# Redesigning a minibinder for kappaPI-actitoxin-Avd3c-like

The target was kappaPI-actitoxin-Avd3c-like, from Drosophila.

Target sequence: MKLILILACLALYLAHTQAQVRYCRGAAAFDFTQCFGFRDSGITSPVCRSRSNNNMWWFDTRDRTCKQFAYLGCLGNFNRFCTRGDCEIRCRR

Starting binder: SEEELMFFAMVLQVAIQLKEAKRELARLRAEGGGHEKEKREDEELIRKAEEKLESYRKQDPEMVEAVVAAVEAAD

Modelled complex:
């Protein structure tokens, strides 16, 4: 089961690299998001720039608000959202 | 569990981005001189991605090896 799940997710992830960016540039893989962890802009390089997005949002647990940040396109954490509304719907409940 | 799936997604993302960075760096080196900033950026991305994969291996070596192998086998 673990290997089959890995292969299925790998196929979906590779299809993502051939198709248009899923929901927005820089969106987390498989729509995974988290409402914890400090803002992480990741890292830039030539391969990352097509996924960079200067208008992404993160949930700050210190004051429980969604704040804008620039994602650089590679690495980072799952505390990033395409819109303020999505961040608020998922994290401010 | 969702925790296992999120861990898998993190490992997969890093492995794919590592492969992409290695391919881009090889392409830039084959073009010869120039693009030194981009080469350094790819080298730093590779270094950081490998550090992250190594930390993930400590948590679940079998799964990380499987993901890396699958990503390397994909074209």
């Amino acid at each position: 089961m673990k290997l089959i799940l890995i292969l299925a997710c790998l196929a979906l992830y590779l299809a993502h690299t051939q198709a248009q960016v899923r929901y927005c540039r820089g969106a987390a893989a498989f729509d995974f998001t988290q409402c914890f962890g400090f803002r992480d802009s990741g890292i830039t390089s030539p391969v990352c720039r097509s996924r960079s997005n200067n208008n992404m949002w993160w949930f700050d647990t210190r004051d429980r608000t969604c704040k804008q940040f620039a994602y650089l396109g590679c690495l980072g954490n799952f505390n990033r959202f395409c819109t303020r509304g999505d961040c608020e719907i998922r994290c401010r409940r | 569990s969702e925790e296992e799936l999120m861990f898998f997604a993190m490992v997969l993302q890093v492995a794919i981005q590592l492969k992409e960075a290695k391919r881009e760096l090889a392409r830039l080196r084959a073009e010869g001189g120039g693009h030194e900033k981009e080469k350094r950026e790819d080298e730093e991305l590779i270094r950081k991605a490998e550090e992250k994969l190594e930390s993930y291996r400590k948590q679940d070596p079998e799964m990380v090896e499987a993901v890396v192998a699958a990503v390397e086998a994909a074209d």

All structures and binding effects here were computed, and only experiments could confirm them.

## Trial 1: L12N/Q13W/A49E

The L12N/Q13W/A49E variant was predicted to bind far less tightly than the starting design. In the binder's first helix, L12 had packed against target C9, L10 and Y13, while Q13 and A49 had only grazed the target. Putting polar asparagine on that greasy patch may have hurt, but the variant had no reliable pose to check.

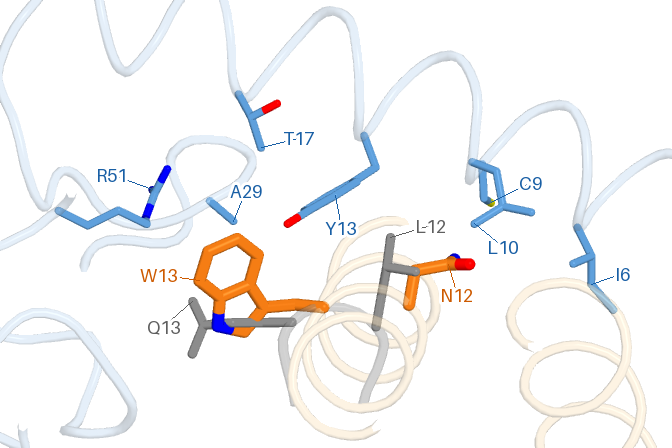
Binder changes Q13W and L12N near target C9, L10, Y13 and A29, with old side chains gray, new ones orange and target residues blue. In every panel, a dashed line is a polar contact in that particular model; the discussion ignores those that don't recur across predictions.

## Trial 2: M10Y/A49R/A66L

When M10Y/A49R/A66L was modeled, the complex was severely destabilized. Binder M10 had rested on target F78, while A49 and A66 had lightly brushed the target. All three replacements were bulkier, so crowding was plausible, though no trustworthy pose emerged.

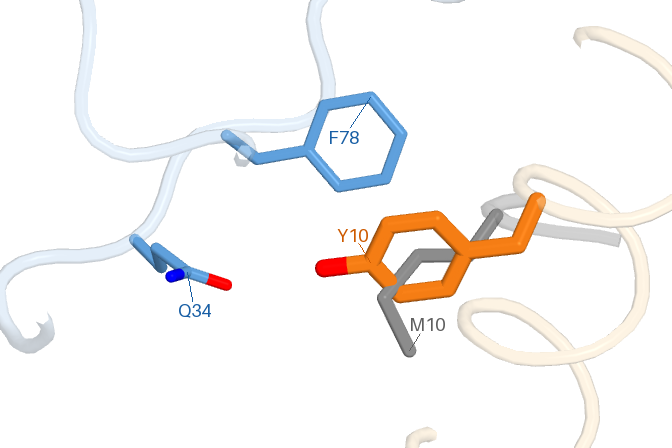
Binder M10Y beside target Q34 and F78.

## Trial 3: L12W/L45W/D60Q

Once L12W/L45W/D60Q was introduced, the design became a much weaker predicted binder. L45, in the binder's second helix, had packed against target I43, C74 and L75, whereas D60, in a loop, had no lasting contact. Tryptophan may have been too large for either leucine site, but the complex could not be modeled with confidence.

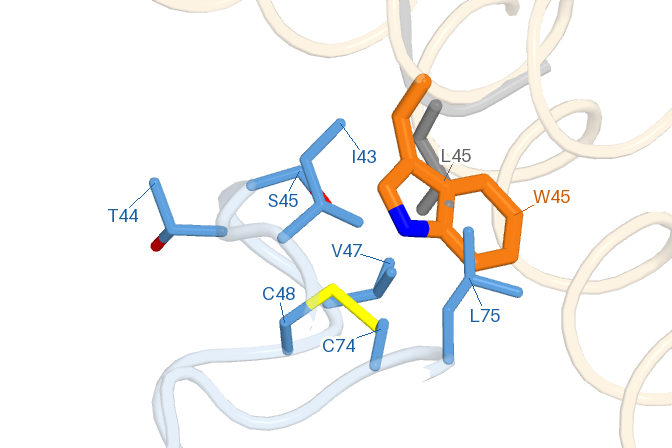
Binder L45W, laid onto the earlier design's pose, among target I43, C48, C74 and L75.

## Trial 4: D42E

What D42E did to predicted binding was strengthen it. In the binder's second helix, D42 had hydrogen-bonded to target S45. Glutamate kept that bond, added one to the backbone of target V47, and packed against S45, P46 and V47. Binder E41 also gained contact with target P46. With the charge unchanged, the extra methylene probably supplied the reach to the start of this target helix, where backbone NH groups can welcome a carboxylate. This became the working design.

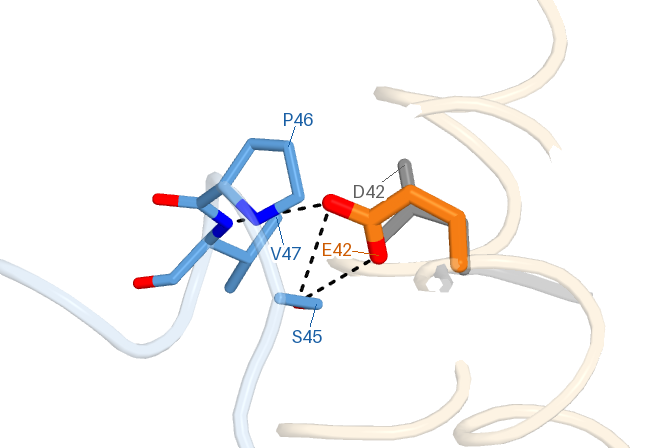
Binder D42E beside target S45, P46 and V47.

## Trial 5: E41D/A49I/A70H

For the E41D/A49I/A70H variant, predicted affinity fell steeply relative to the working design. Binder E41 had packed on target S45 and P46 and formed a salt bridge with R49, while both alanines made only glancing contact. Aspartate may have fallen short of the arginine, but without a dependable pose the larger side chains were equally suspect.

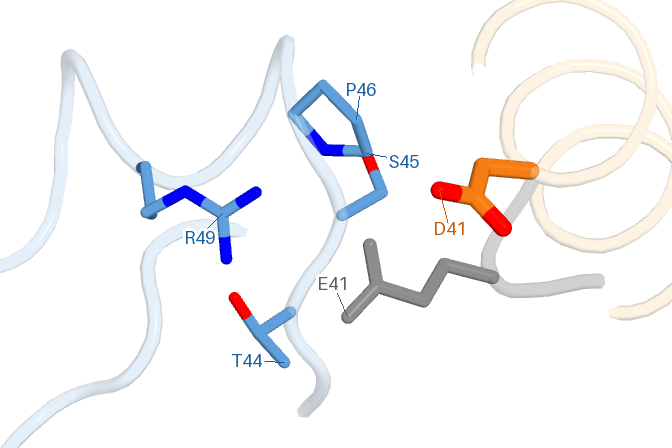
Binder E41D near target S45, P46 and R49.

## Trial 6: Q17I

With Q17I, recognition of the target was expected to continue about unaltered. Binder Q17 had packed on target C74 and hydrogen-bonded to the backbone of L75. Isoleucine gave up the bond but packed against both R51 and C74, apparently an even trade. The change was not kept here.

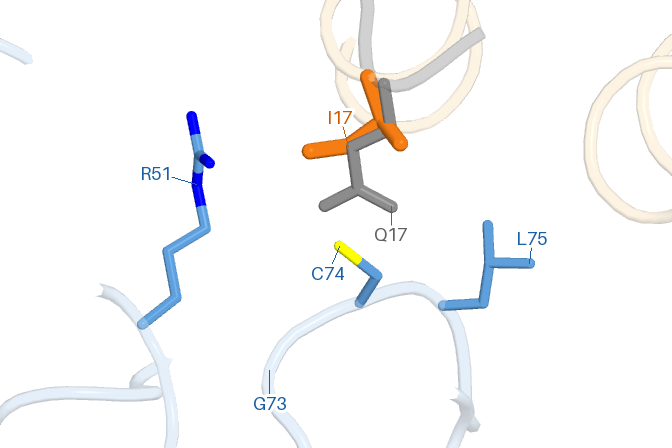
Binder Q17I near target R51, C74 and L75.

## Trial 7: V14L/E41D/E42N

The V14L/E41D/E42N variant was predicted to bind far less tightly than the working design. Binder L14 only skimmed target L75, where valine had packed. D41 lost the salt bridge to target R49, and N42 lost the hydrogen bonds to S45 and V47, retaining just packing on P46. Shortening both glutamates probably loosened this polar patch, though no change was isolated.

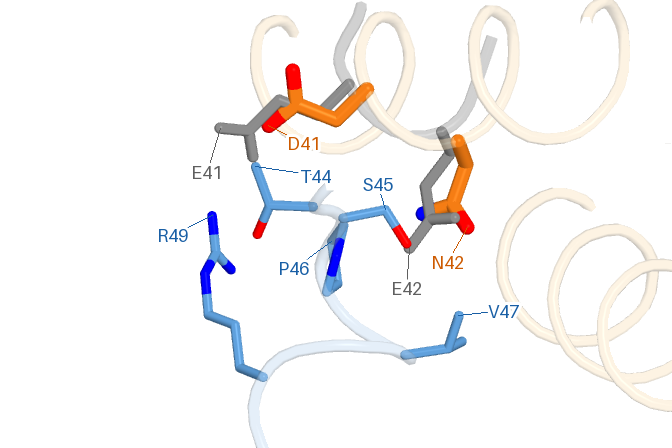
Binder E42N and E41D near target S45, P46, V47 and R49.

## Trial 8: Q13H/A21Y/A49F

When Q13H/A21Y/A49F was modeled, the complex was strongly destabilized. Binder Q13 had sat loosely by target L75, F78 and R80, A21 by V47, and A49 by L75. There was no credible pose to explain the loss, but light contact need not mean room for an aromatic ring.

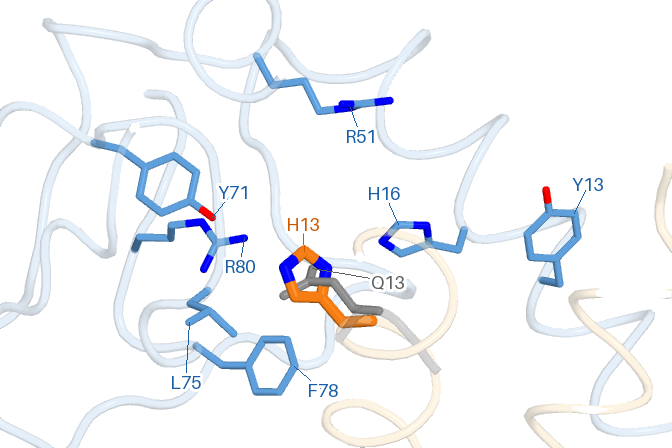
Binder Q13H near target L75, F78 and R80.

## Trial 9: Q13E/I16E/E24D

Once Q13E/I16E/E24D was introduced, the design became a tighter predicted binder. Where glutamine had hardly engaged, binder E13 formed a salt bridge with target R80, hydrogen-bonded to the A29 backbone and packed on F78. Binder E16 preserved isoleucine's packing on target Y13 and added a hydrogen bond to it, while D24 still touched target V47. The new polar contacts offered a plausible explanation, without singling out one change. All three were carried into the working design.

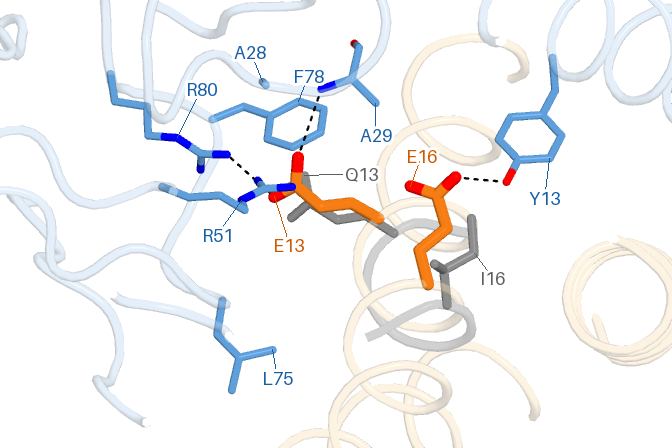
Binder Q13E and I16E near target Y13, A29, F78 and R80.

## Trial 10: E13I

What E13I did to predicted binding was leave it roughly as it was. Isoleucine packed on target A29 and F78 but gave up the hydrogen bond and the R80 salt bridge, and the pose shifted. The salt bridge therefore looked dispensable, perhaps because nonpolar packing compensated. The working design kept E13.

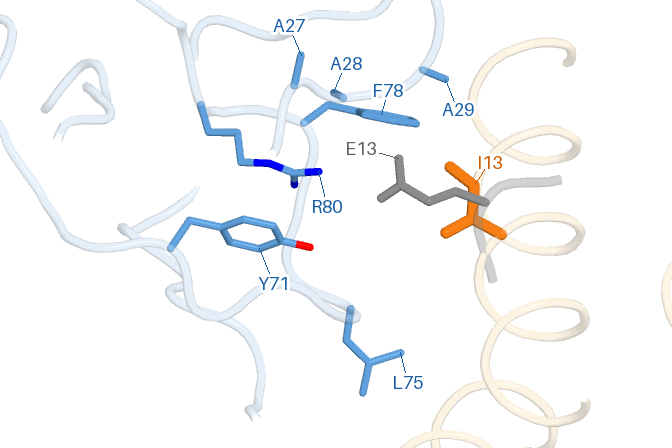
Binder E13I near target A29, F78 and R80.

## Trial 11: F8Y/E13K/E42D

For the F8Y/E13K/E42D variant, predicted affinity fell. Binder F8 had packed on target C9, L10 and F30, whereas tyrosine touched L5 and C9. Binder K13 abandoned target A29, F78 and R80 for a hydrogen bond to H16, possibly repelled by the arginine. D42 retained only its bond to target S45. Since that reversed the change from trial 4, it could explain some or all of the decline.

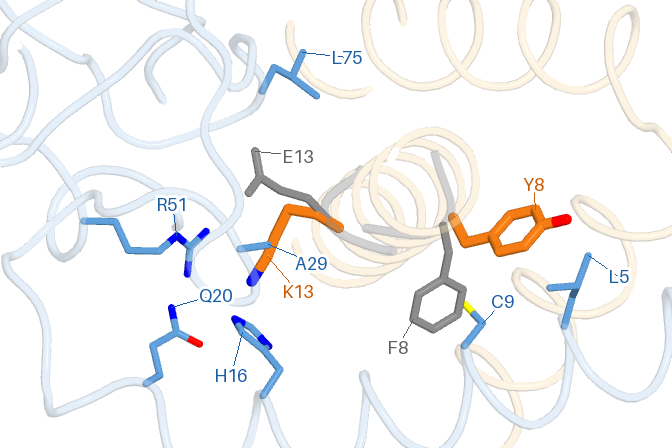
Binder E13K and F8Y with target L5, C9, H16 and A29.

## Trial 12: E44A

With E44A, recognition of the target was expected to stay about the same. Binder E44, in the second helix, had leaned on target I43, which alanine scarcely reached. That contact seemed to contribute little, and the change was not adopted.

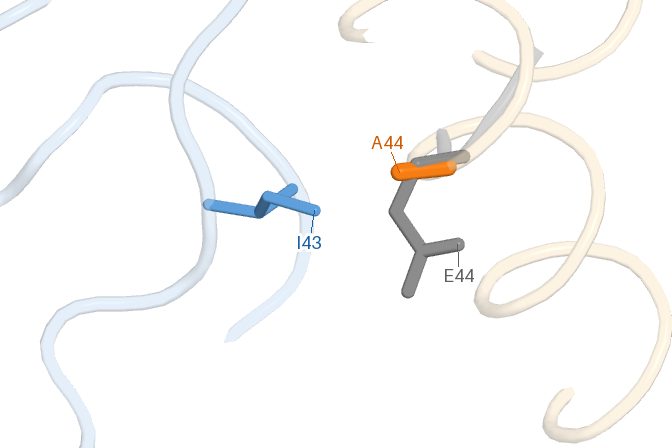
Binder E44A beside target I43.

## Trial 13: L45F

Taken alone, L45F was predicted to bind less tightly than the working design. Phenylalanine kept leucine's contacts with target C74 and L75 and added I43, S45 and C48. However, binder E42 lost its bond to the target V47 backbone, and binder K52 came off L75. The ring may have wedged its neighbors away, so more packing locally did not mean a better modeled interface.

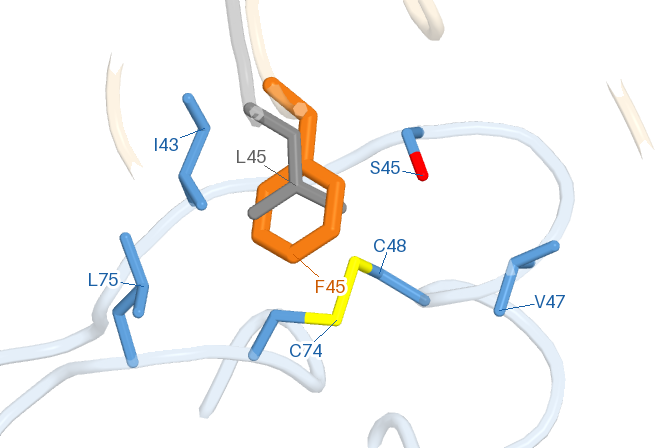
Binder L45F among target I43, S45, C48, C74 and L75.

## Trial 14: E16K

When E16K was modeled, the complex's stability was essentially unaffected. Lysine lost glutamate's hydrogen bond to target Y13 but still packed against it. Tolerance of a charge reversal suggested that the aliphatic stem mattered more here than the tip. E16 stayed.

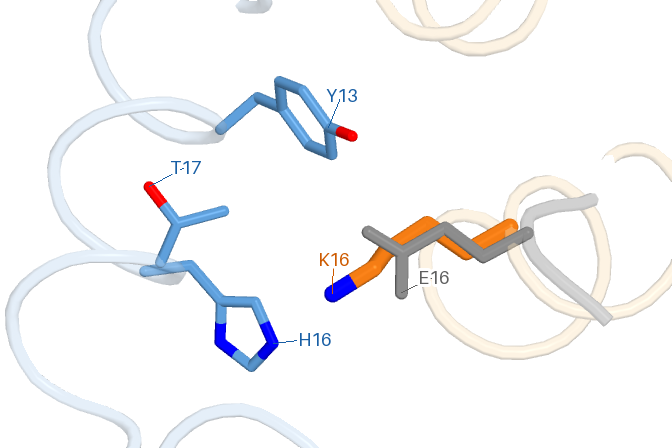
Binder E16K near target Y13 and H16.

## Trial 15: A66I

Once A66I was introduced, the design became neither a clearly tighter nor a clearly weaker predicted binder. In the third helix, alanine had grazed target I6 and L10, and isoleucine packed properly on I6. The added hydrophobic contact brought no evident benefit and was not kept.

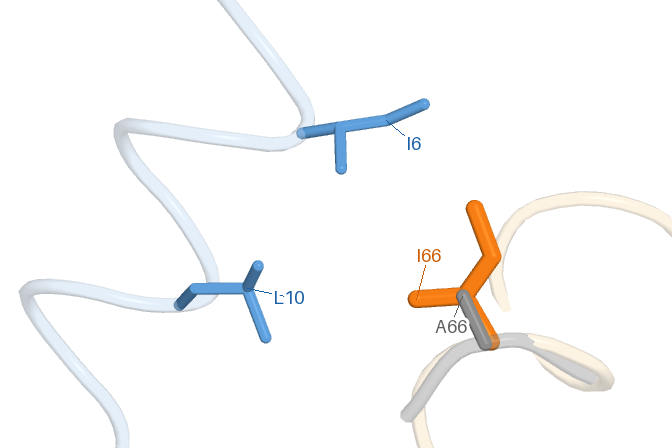
Binder A66I near target I6 and L10.

## Trial 16: Q17E

What Q17E did to predicted binding was leave it largely unchanged. Glutamate preserved the contacts with target C74 and the L75 backbone and added a salt bridge to R51. Losses elsewhere, including binder D60's salt bridge to target K2, may have offset it. The working design retained Q17.

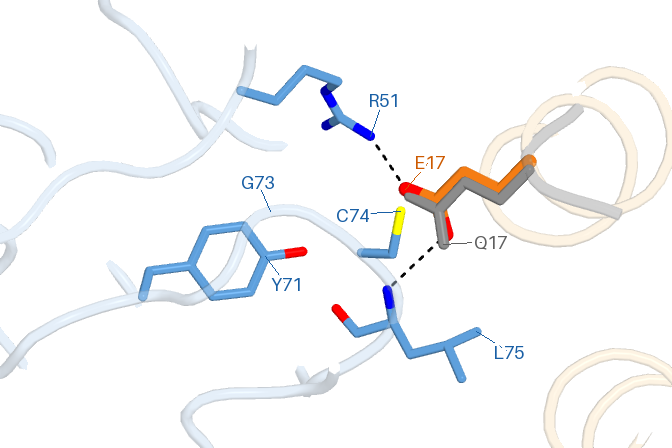
Binder Q17E near target R51, C74 and L75.

## Trial 17: L5M/M10Q/Q17I

For the L5M/M10Q/Q17I variant, predicted affinity rose. Binder M5 and Q10 packed on target F32 and F78 respectively, as their predecessors had, and I17 again traded the L75 backbone bond for packing on R51. Nearby, binder F8 gained contact with target L12, binder L12 met target H16, and binder E16 switched its hydrogen bond from target Y13 to H16. The first helix may have settled into a better fit. Q17I alone had been neutral in an earlier background, so the gain could be assigned only to the set, which was kept.

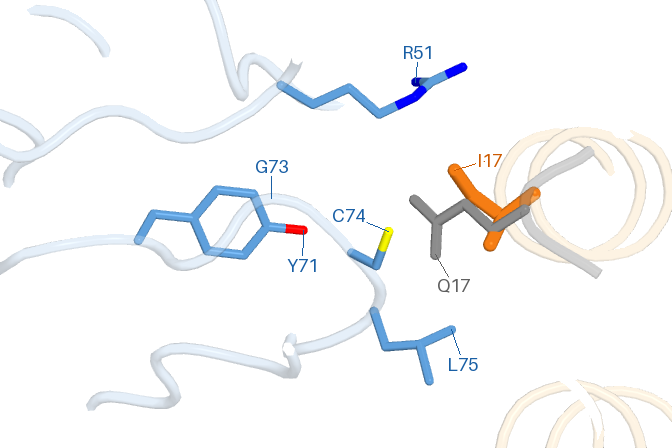
Binder Q17I with target R51, C74 and L75.

## What the target wants from a binder

The best design came from trial 17 and carried L5M/M10Q/Q13E/I16E/Q17I/E24D/D42E. Its interface was modeled with confidence, and it was predicted to bind far better than the starting design.

Final binder: SEEEMMFFAQVLEVAEILKEAKRDLARLRAEGGGHEKEKREEEELIRKAEEKLESYRKQDPEMVEAVVAAVEAAD

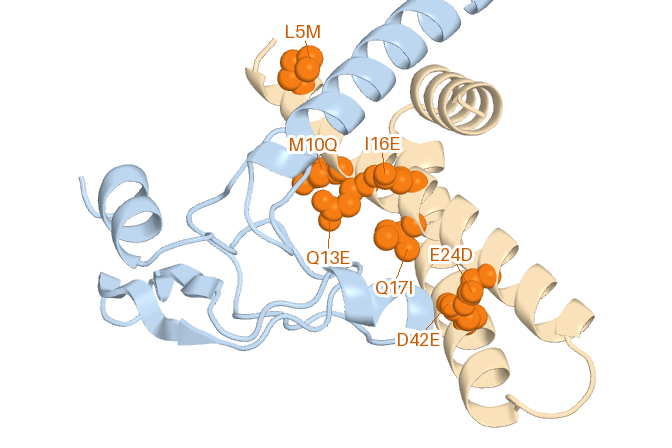
The whole final complex, with the target pale blue, the binder pale orange and side chains differing from the start shown as orange spheres.

The predictions favored a largely nonpolar face on the binder's first helix. M5, M6 and A9 covered target F32, and F8 and L12 lay against target F30 and the helix bearing C9 and Y13. The binder's third helix added packing along that same target helix.

Around target S45 to R51, they favored long acidic side chains. Glutamate at binder position 42 had the clearest support, reaching target S45 and the V47 backbone, while binder E41 and E20 paired with target R49 and R51. At binder position 45, leucine suited target C74 and L75 better than phenylalanine did.

Other binder positions were more forgiving: 13 accepted glutamate or isoleucine against target F78, 16 accepted glutamate or lysine against target Y13, and 17 accepted glutamine, glutamate or isoleucine against target C74.

The predictions argued against shortening binder E42 or placing a ring at position 45. Shortening E41, enlarging A49, replacing L12 and putting lysine or a ring at 13 also looked risky, though these were only tried alongside other changes.